# Side-chain swaps in a nanobody against a nucleoside deaminase

The target is a nucleoside deaminase from Gammaproteobacteria, or possibly one domain of it.

Target sequence: PARRPFGAVLVRNDEIVAESVNTFHLSGDPTAHAELNAVRDLAARLGSAVLRECVIYASGQPCPMCLSALYLTGVREVFFANSN

Starting nanobody: EVQLVESGGGLVQPGGSLRLSCAASGFTVTRAGMAWFRQAPGKEREGVSGIIIALGSTYYADSVKGRFTISSDNAKNTVYLQMNSLRPEDTAVYYCARATLKGPDLLRESNMAYWGKGTLVTVSS

Co-folded model of the target and the binder:
Amino acid sequence: PARRPFGAVLVRNDEIVAESVNTFHLSGDPTAHAELNAVRDLAARLGSAVLRECVIYASGQPCPMCLSALYLTGVREVFFANSN
Amino acid sequence: EVQLVESGGGLVQPGGSLRLSCAASGFTVTRAGMAWFRQAPGKEREGVSGIIIALGSTYYADSVKGRFTISSDNAKNTVYLQMNSLRPEDTAVYYCARATLKGPDLLRESNMAYWGKGTLVTVSS
């Protein structure tokens, strides 16, 4: 399909520093949600401490797994994109 | 240095169309939130449309939904506002802005960090 997959972005100091989409359809991993992928990517590139300086935007409400990961890593705030 | 340069404004009759462009430099639009605001004479500047390209999300003020479309050309580092079915009340100076992304609302002026100088759109018969 032509639709953009469910997405998430991490923002630090007014700049998007990580972006991801759900990748279950590519890897077969049912936990490969956009939010989790973004957190893992940023932690791998810049270290996990940077996540405490970030906010996250997701294209919809994060599931309980993703919310738990965001709490664990200290992401400061979670916003849902207010697409209209 | 961050710069935003709007273009495409002009005089148009009611029911007409214009496309505004916002050429960005000093940052990559795909790593930012971007928005269009407008200010009519005697009024406060108001949010019109916003986009988070990396997330694929677009936002519109109720007064412009269905008539205006925000988009981007990432290769040109440029954001557009296609304005159709224009009305006299759309007359305003239109500004391109880069969001701080420190709040949920891309249509709120206090969430913007950088502004262009604006381009005038006049809708009049």

The site on the target consists mostly of strands, with small, hydrophobic and aromatic residues (G7, A8, V9, V11, I16, Y57, A58, F79) alongside the acidic D14, E15 and E19.

Numbering is sequential along each chain and follows no antibody scheme. All structures and outcomes here come from computation, with nothing measured at the bench. Each variant is compared with the baseline, the best design up to that point, and swaps always refer to the binder.

## R98N+A113N

R98N+A113N is predicted to weaken binding greatly. In the baseline, CDR3's R98 hydrogen-bonds to the backbone of target D14, which A113 only grazes. Asparagine may be too short to replace the arginine, but the variant cannot be placed reliably on the target.

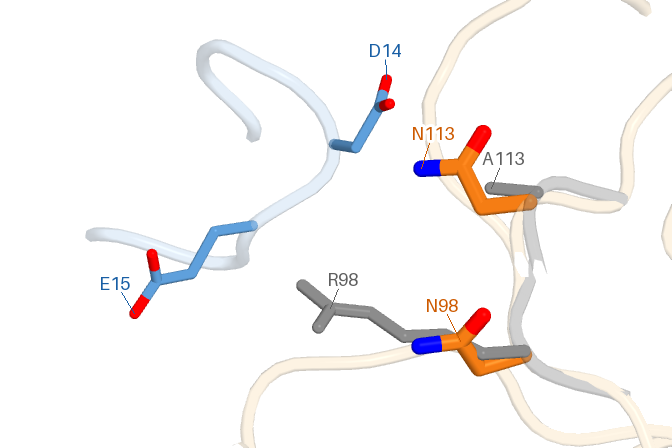
R98N+A113N laid onto the earlier pose near target D14 and E15, with old side chains gray, new ones orange and target residues blue. Dashes in these pictures mark polar contacts in a single prediction; a bond that most other predictions lack is treated as absent in the text.

## T30S+A32Y

With T30S+A32Y, the modelled interface improves. In CDR1, A32 only brushes target I16, whereas Y32 lies against target D14 and E15. Position 30 stays marginal, so the ring's added surface is the likelier cause. Binder A54 also gains contact with target I16, while R98 loses its hydrogen bond. This variant becomes the baseline.

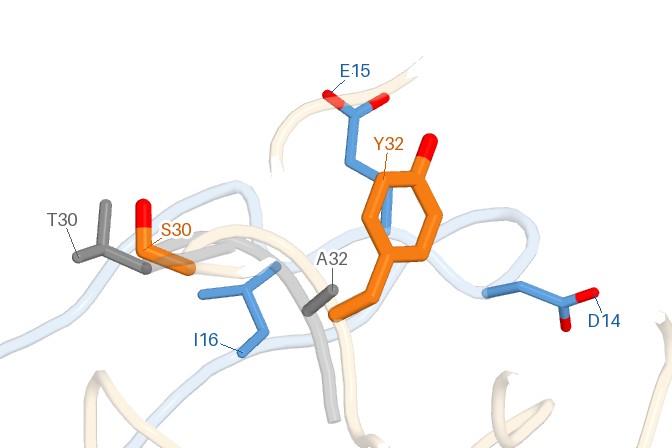
T30S+A32Y beside target D14, E15 and I16.

## I52L+A54R

I52L+A54R is predicted to be harmless but no better, and is not kept. In CDR2, leucine rests on target Y57 as isoleucine does, and R54 adds a salt bridge to target E19. Binder L101 loses contact with target I16, which may offset that gain.

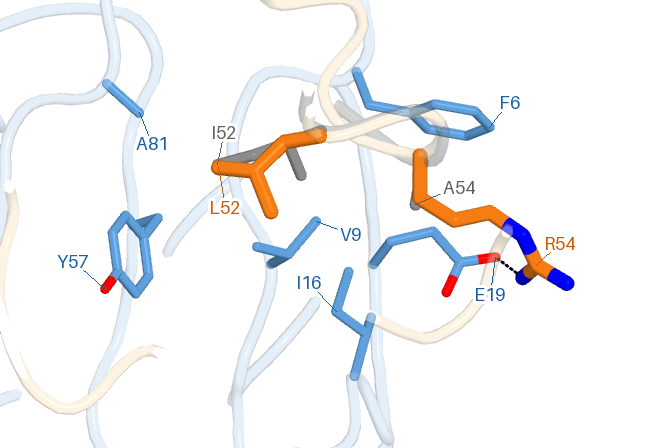
I52L+A54R with target I16, E19 and Y57.

## Y32A+A54R+T100S

Y32A+A54R+T100S is expected to be a much weaker binder, with no dependable binding position. It removes the ring that covers target D14 and E15 and trims CDR3's T100, another partner of D14. Since A54R is tolerated in the previous variant, suspicion falls on these losses.

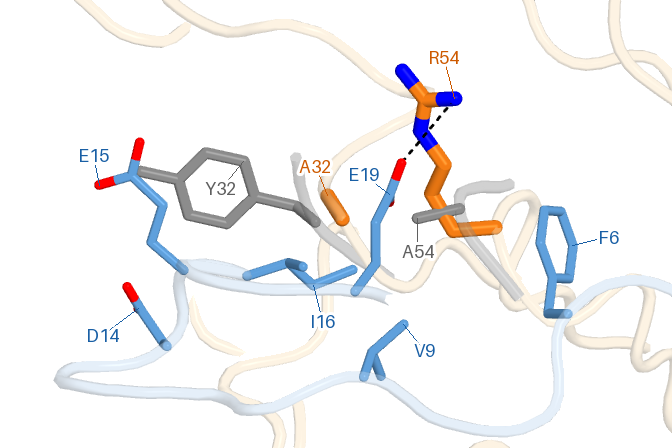
Y32A and A54R near target D14, E15, I16 and E19.

## L55F+Y59V

With L55F+Y59V, the modelled interface deteriorates sharply. In the baseline's CDR2, L55 fits against target G7, A8, V9, A58 and S59, and Y59 covers target A81 to S83. Phenylalanine may crowd the first patch and valine underfill the second, though the new contacts are too uncertain to tell.

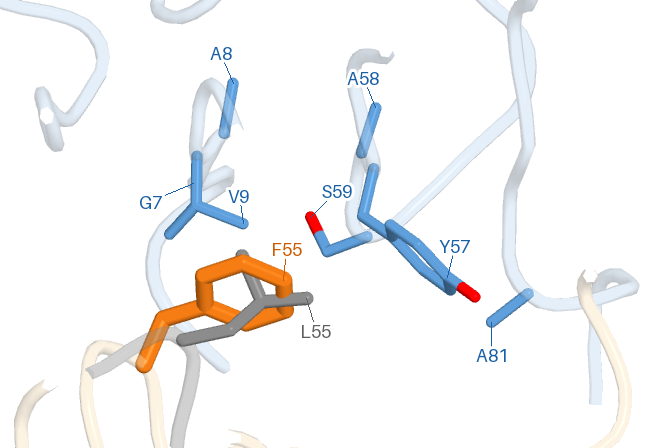
L55F among target G7, A8, V9 and A58.

## V29I+I53T+D105S+R108E

V29I+I53T+D105S+R108E is predicted to be harmful. These positions span all three CDRs, and none holds a consistent target contact before or after. Binder Y59 loses touch with target S83, but the contacts otherwise leave the result unexplained.

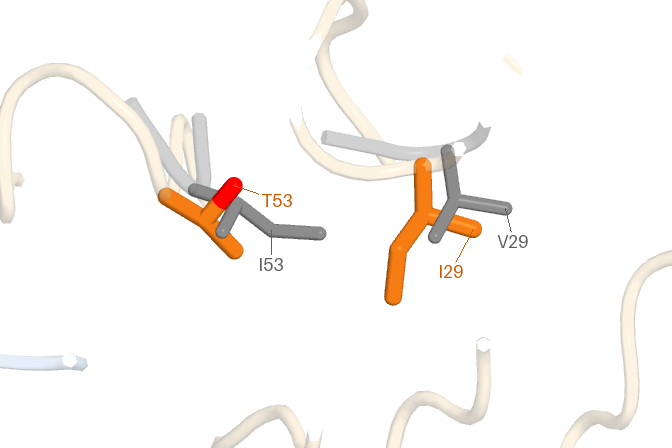
V29I and I53T, with no target residue close enough to draw.

## R31L+L55I+Y59S

With R31L+L55I+Y59S, predicted binding weakens severely, and no clear bound arrangement emerges. CDR1's R31 forms a salt bridge with target E15, which leucine cannot do. Isoleucine changes the shape facing target G7 and A8, and serine removes the ring beside target A81. Any of these could contribute.

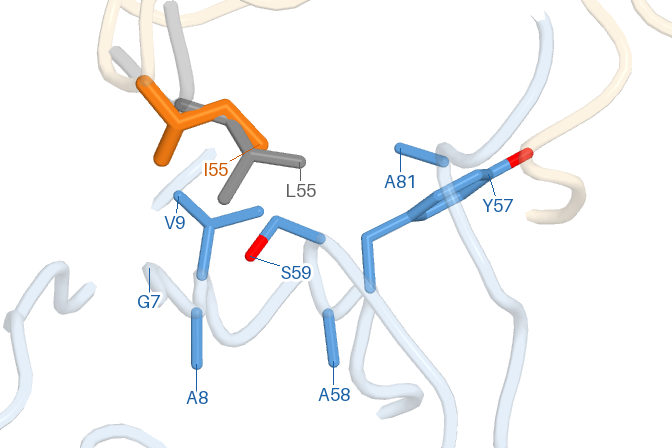
L55I laid onto the earlier pose near target G7, A8 and A58.

## R31D+G103W

R31D+G103W is predicted to be very harmful. Aspartate puts a negative charge where R31 pairs with target E15. CDR3's G103 hydrogen-bonds through its backbone to target Y57, a close approach that tryptophan may obstruct. Both explanations are inferences, since the variant has no trustworthy placement.

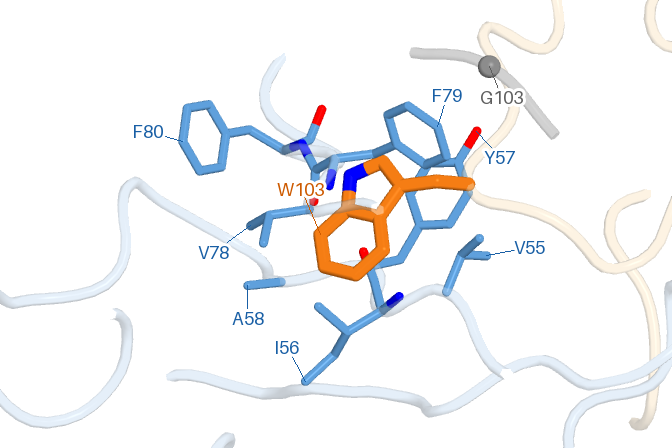
G103W laid onto the earlier pose near target V55, Y57 and F79.

## I52L+A54R+Y59W

I52L+A54R+Y59W is expected to be a stronger binder and becomes the baseline. L52 keeps the contact with target Y57. R54 forms a salt bridge with target E19, lies against F6 and I16, and makes a backbone hydrogen bond with F6. Binder R31 also reaches target E19.

Because I52L+A54R alone is neutral, Y59W makes the difference in this background. Yet W59 retains only target A81 among the tyrosine's partners, so it may act indirectly, by changing how CDR2 sits.

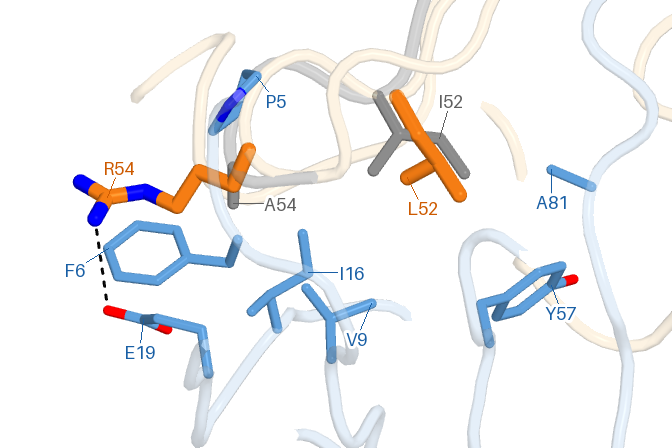
I52L and A54R with target F6, I16, E19 and Y57.

## Y32A+A99V+T100S

With Y32A+A99V+T100S, the modelled interface deteriorates greatly. A32 gives up the packing against target D14 and E15, and CDR3's V99 has no stable partner. S100 and the L101 backbone gain hydrogen bonds to target D14, apparently too little to compensate for the ring.

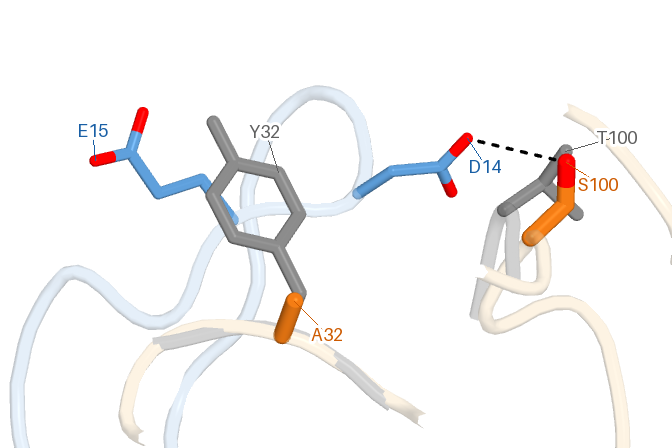
Y32A and T100S beside target D14 and E15.

## R31Q+T100N+L101F

R31Q+T100N+L101F is predicted to weaken binding drastically, leaving the binder's position uncertain. Glutamine lacks the charge behind R31's salt bridges to target E15 and E19. Asparagine alters a neighbour of target D14, and phenylalanine may fit poorly where L101 meets target V11 and Y57.

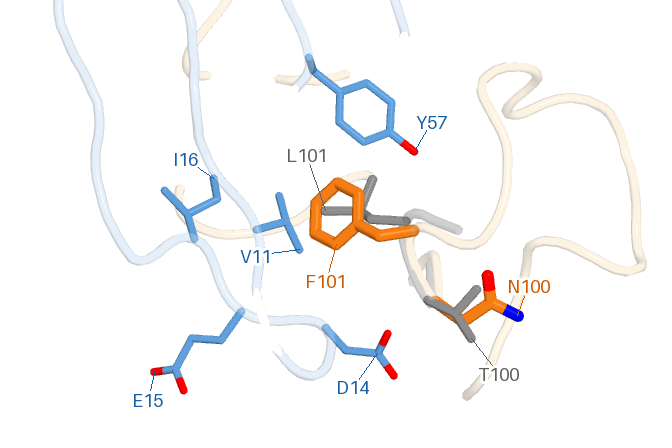
T100N and L101F near target V11, D14 and Y57.

## Y32D+S57T+T100Y

Y32D+S57T+T100Y is expected to be a far weaker binder and finds no convincing fit. Aspartate replaces the ring beside target D14 and E15 and probably repels them, while Y100 may crowd D14. Binder S57 only skims target A81, making it a less likely cause.

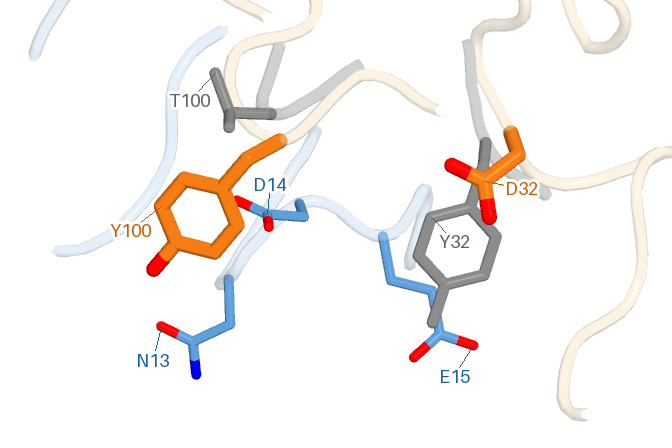
Y32D and T100Y laid onto the earlier pose near target N13, D14 and E15.

## S30T+S57A+A99V+T100S

S30T+S57A+A99V+T100S is predicted to strengthen binding and is carried forward. The new side chains touch the target lightly at most. However, as position 100 eases away from target D14, binder L101 gains packing and a backbone hydrogen bond there. No single swap can take the credit, but the tolerance of A99V+T100S here points to Y32A as the problem in Y32A+A99V+T100S.

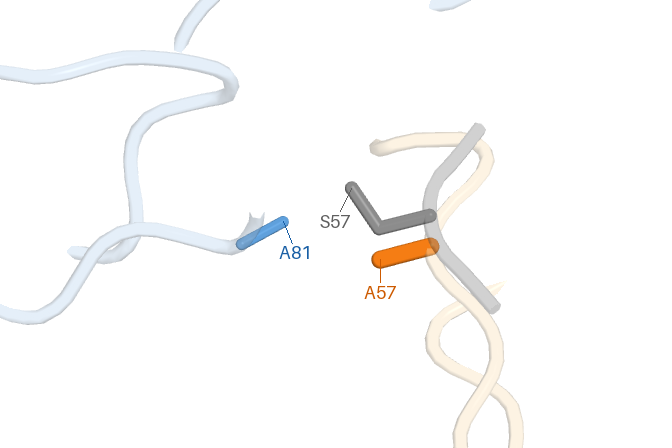
S57A beside target A81.

## L55M+S100T+L101Y

L55M+S100T+L101Y makes the modelled interface deteriorate steeply. The binder shifts, and M55 meets target G7, V9 and E19, abandoning A8 and Y57 to S59. T100 leans on target D14 again, while Y101 gains target I16 but loses the hydrogen bond to D14. Binder R31, Y32 and L52 also lose interactions, suggesting that a local misfit spreads across the interface.

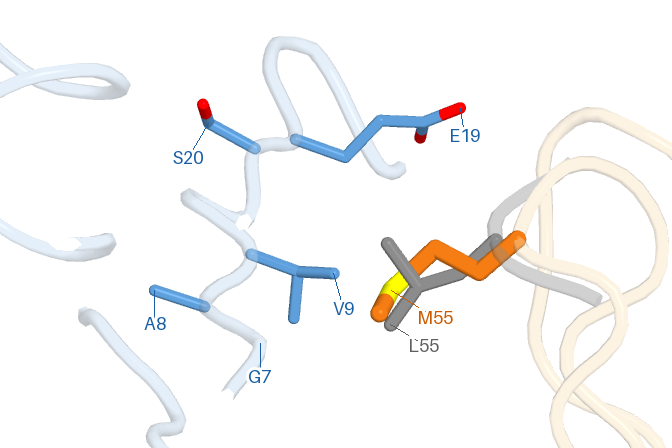
L55M near target G7, V9 and E19, with the old binder laid onto the new pose.

## T30S+K102R

T30S+K102R leaves predicted binding about the same, so the baseline stays. Either lysine or arginine at CDR3 position 102 forms a salt bridge with target D14, suggesting that charge matters more than shape here. Position 30 still only grazes target I16.

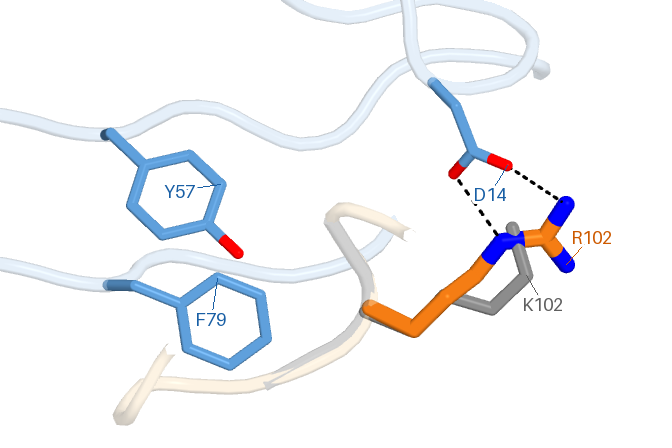
K102R with target D14, Y57 and F79.

## R54A+L55F+A57S+S100T

R54A+L55F+A57S+S100T is predicted to be highly harmful. A54 loses the salt bridge to target E19 and the backbone bond to F6. F55 gains target V9 and A81 but loses S59, and binder S57 stays peripheral. With T100 restored, L101 stops packing against target D14, and Y32 also loses a hydrogen bond to target E15. New CDR3 backbone bonds to target Y57 apparently cannot compensate.

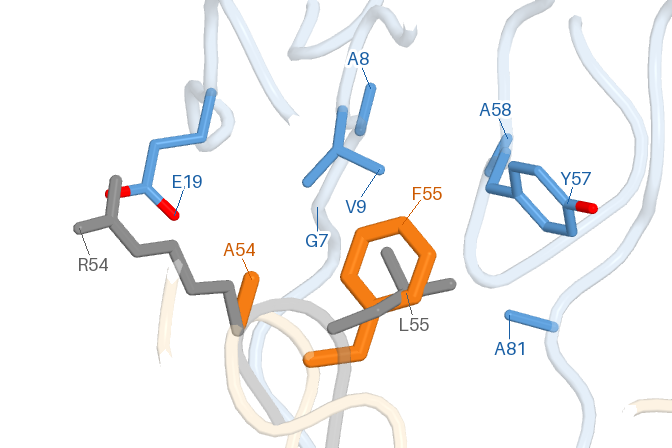
R54A and L55F among target G7, V9, E19 and Y57.

## R54A+L55F

R54A+L55F alone is expected to give a weaker binder. F55 keeps all of leucine's partners and adds target V9 and A81, but A54 retains only packing against target F6. Wider contact seemingly does not replace the lost polar bonds. The drop is milder than in the previous variant, implying that A57S+S100T adds harm there.

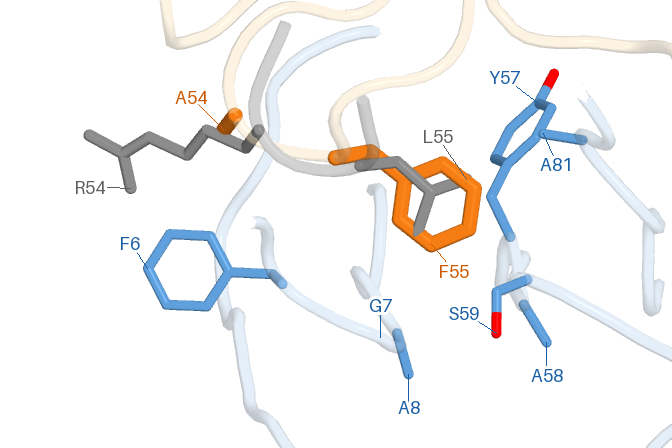
R54A+L55F with target F6, G7, Y57 and A81.

## L52A+K102G

L52A+K102G is predicted to weaken binding greatly. In the baseline, CDR2's L52 rests against target Y57, and CDR3's K102 forms a salt bridge with target D14. Alanine is probably too short to reach the tyrosine, while glycine removes the charge and may loosen the loop. Either swap could be responsible, and the variant's placement is too uncertain to reveal its new contacts.

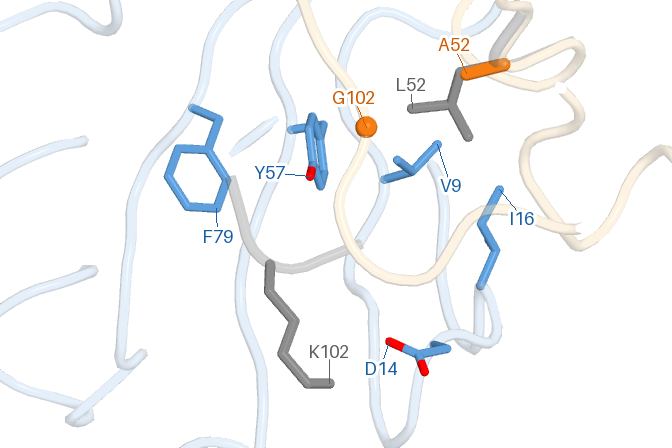
L52A+K102G laid onto the earlier pose near target D14, Y57 and F79.

## The final design

The best design is the baseline set by S30T+S57A+A99V+T100S. With position 30 back to threonine, it differs from the start by A32Y+I52L+A54R+S57A+Y59W+A99V+T100S. It is expected to be a much stronger binder than the start, although its interface is predicted with only moderate confidence.

Final sequence: EVQLVESGGGLVQPGGSLRLSCAASGFTVTRYGMAWFRQAPGKEREGVSGILIRLGATWYADSVKGRFTISSDNAKNTVYLQMNSLRPEDTAVYYCARVSLKGPDLLRESNMAYWGKGTLVTVSS

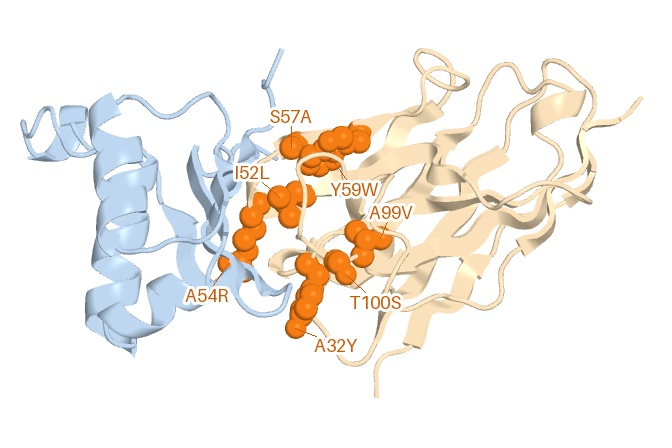
The final complex, with the target pale blue, the binder pale orange and side chains that differ from the start as orange spheres.

## What this target wants

The predictions favor positive charges facing the target's acids: R31 for E15, R54 for E19, and lysine or arginine at 102 for D14. They also favor tyrosine at binder position 32, covering target D14 and E15.

On the hydrophobic surface, they favor leucines at binder positions 52, 55 and 101 around target Y57, with G103 bonding to that tyrosine and P104 against target F79. Binder W59 helps alongside L52 and R54, and a small serine at 100 may let L101 approach target D14.

The predictions argue against removing the binder's R31 charge or Y32 ring, placing acids at either position, trimming L52 and K102 together, or adding aromatic bulk at 55, 100, 101 or 103. These warnings all come from combined swaps, so each is less certain individually.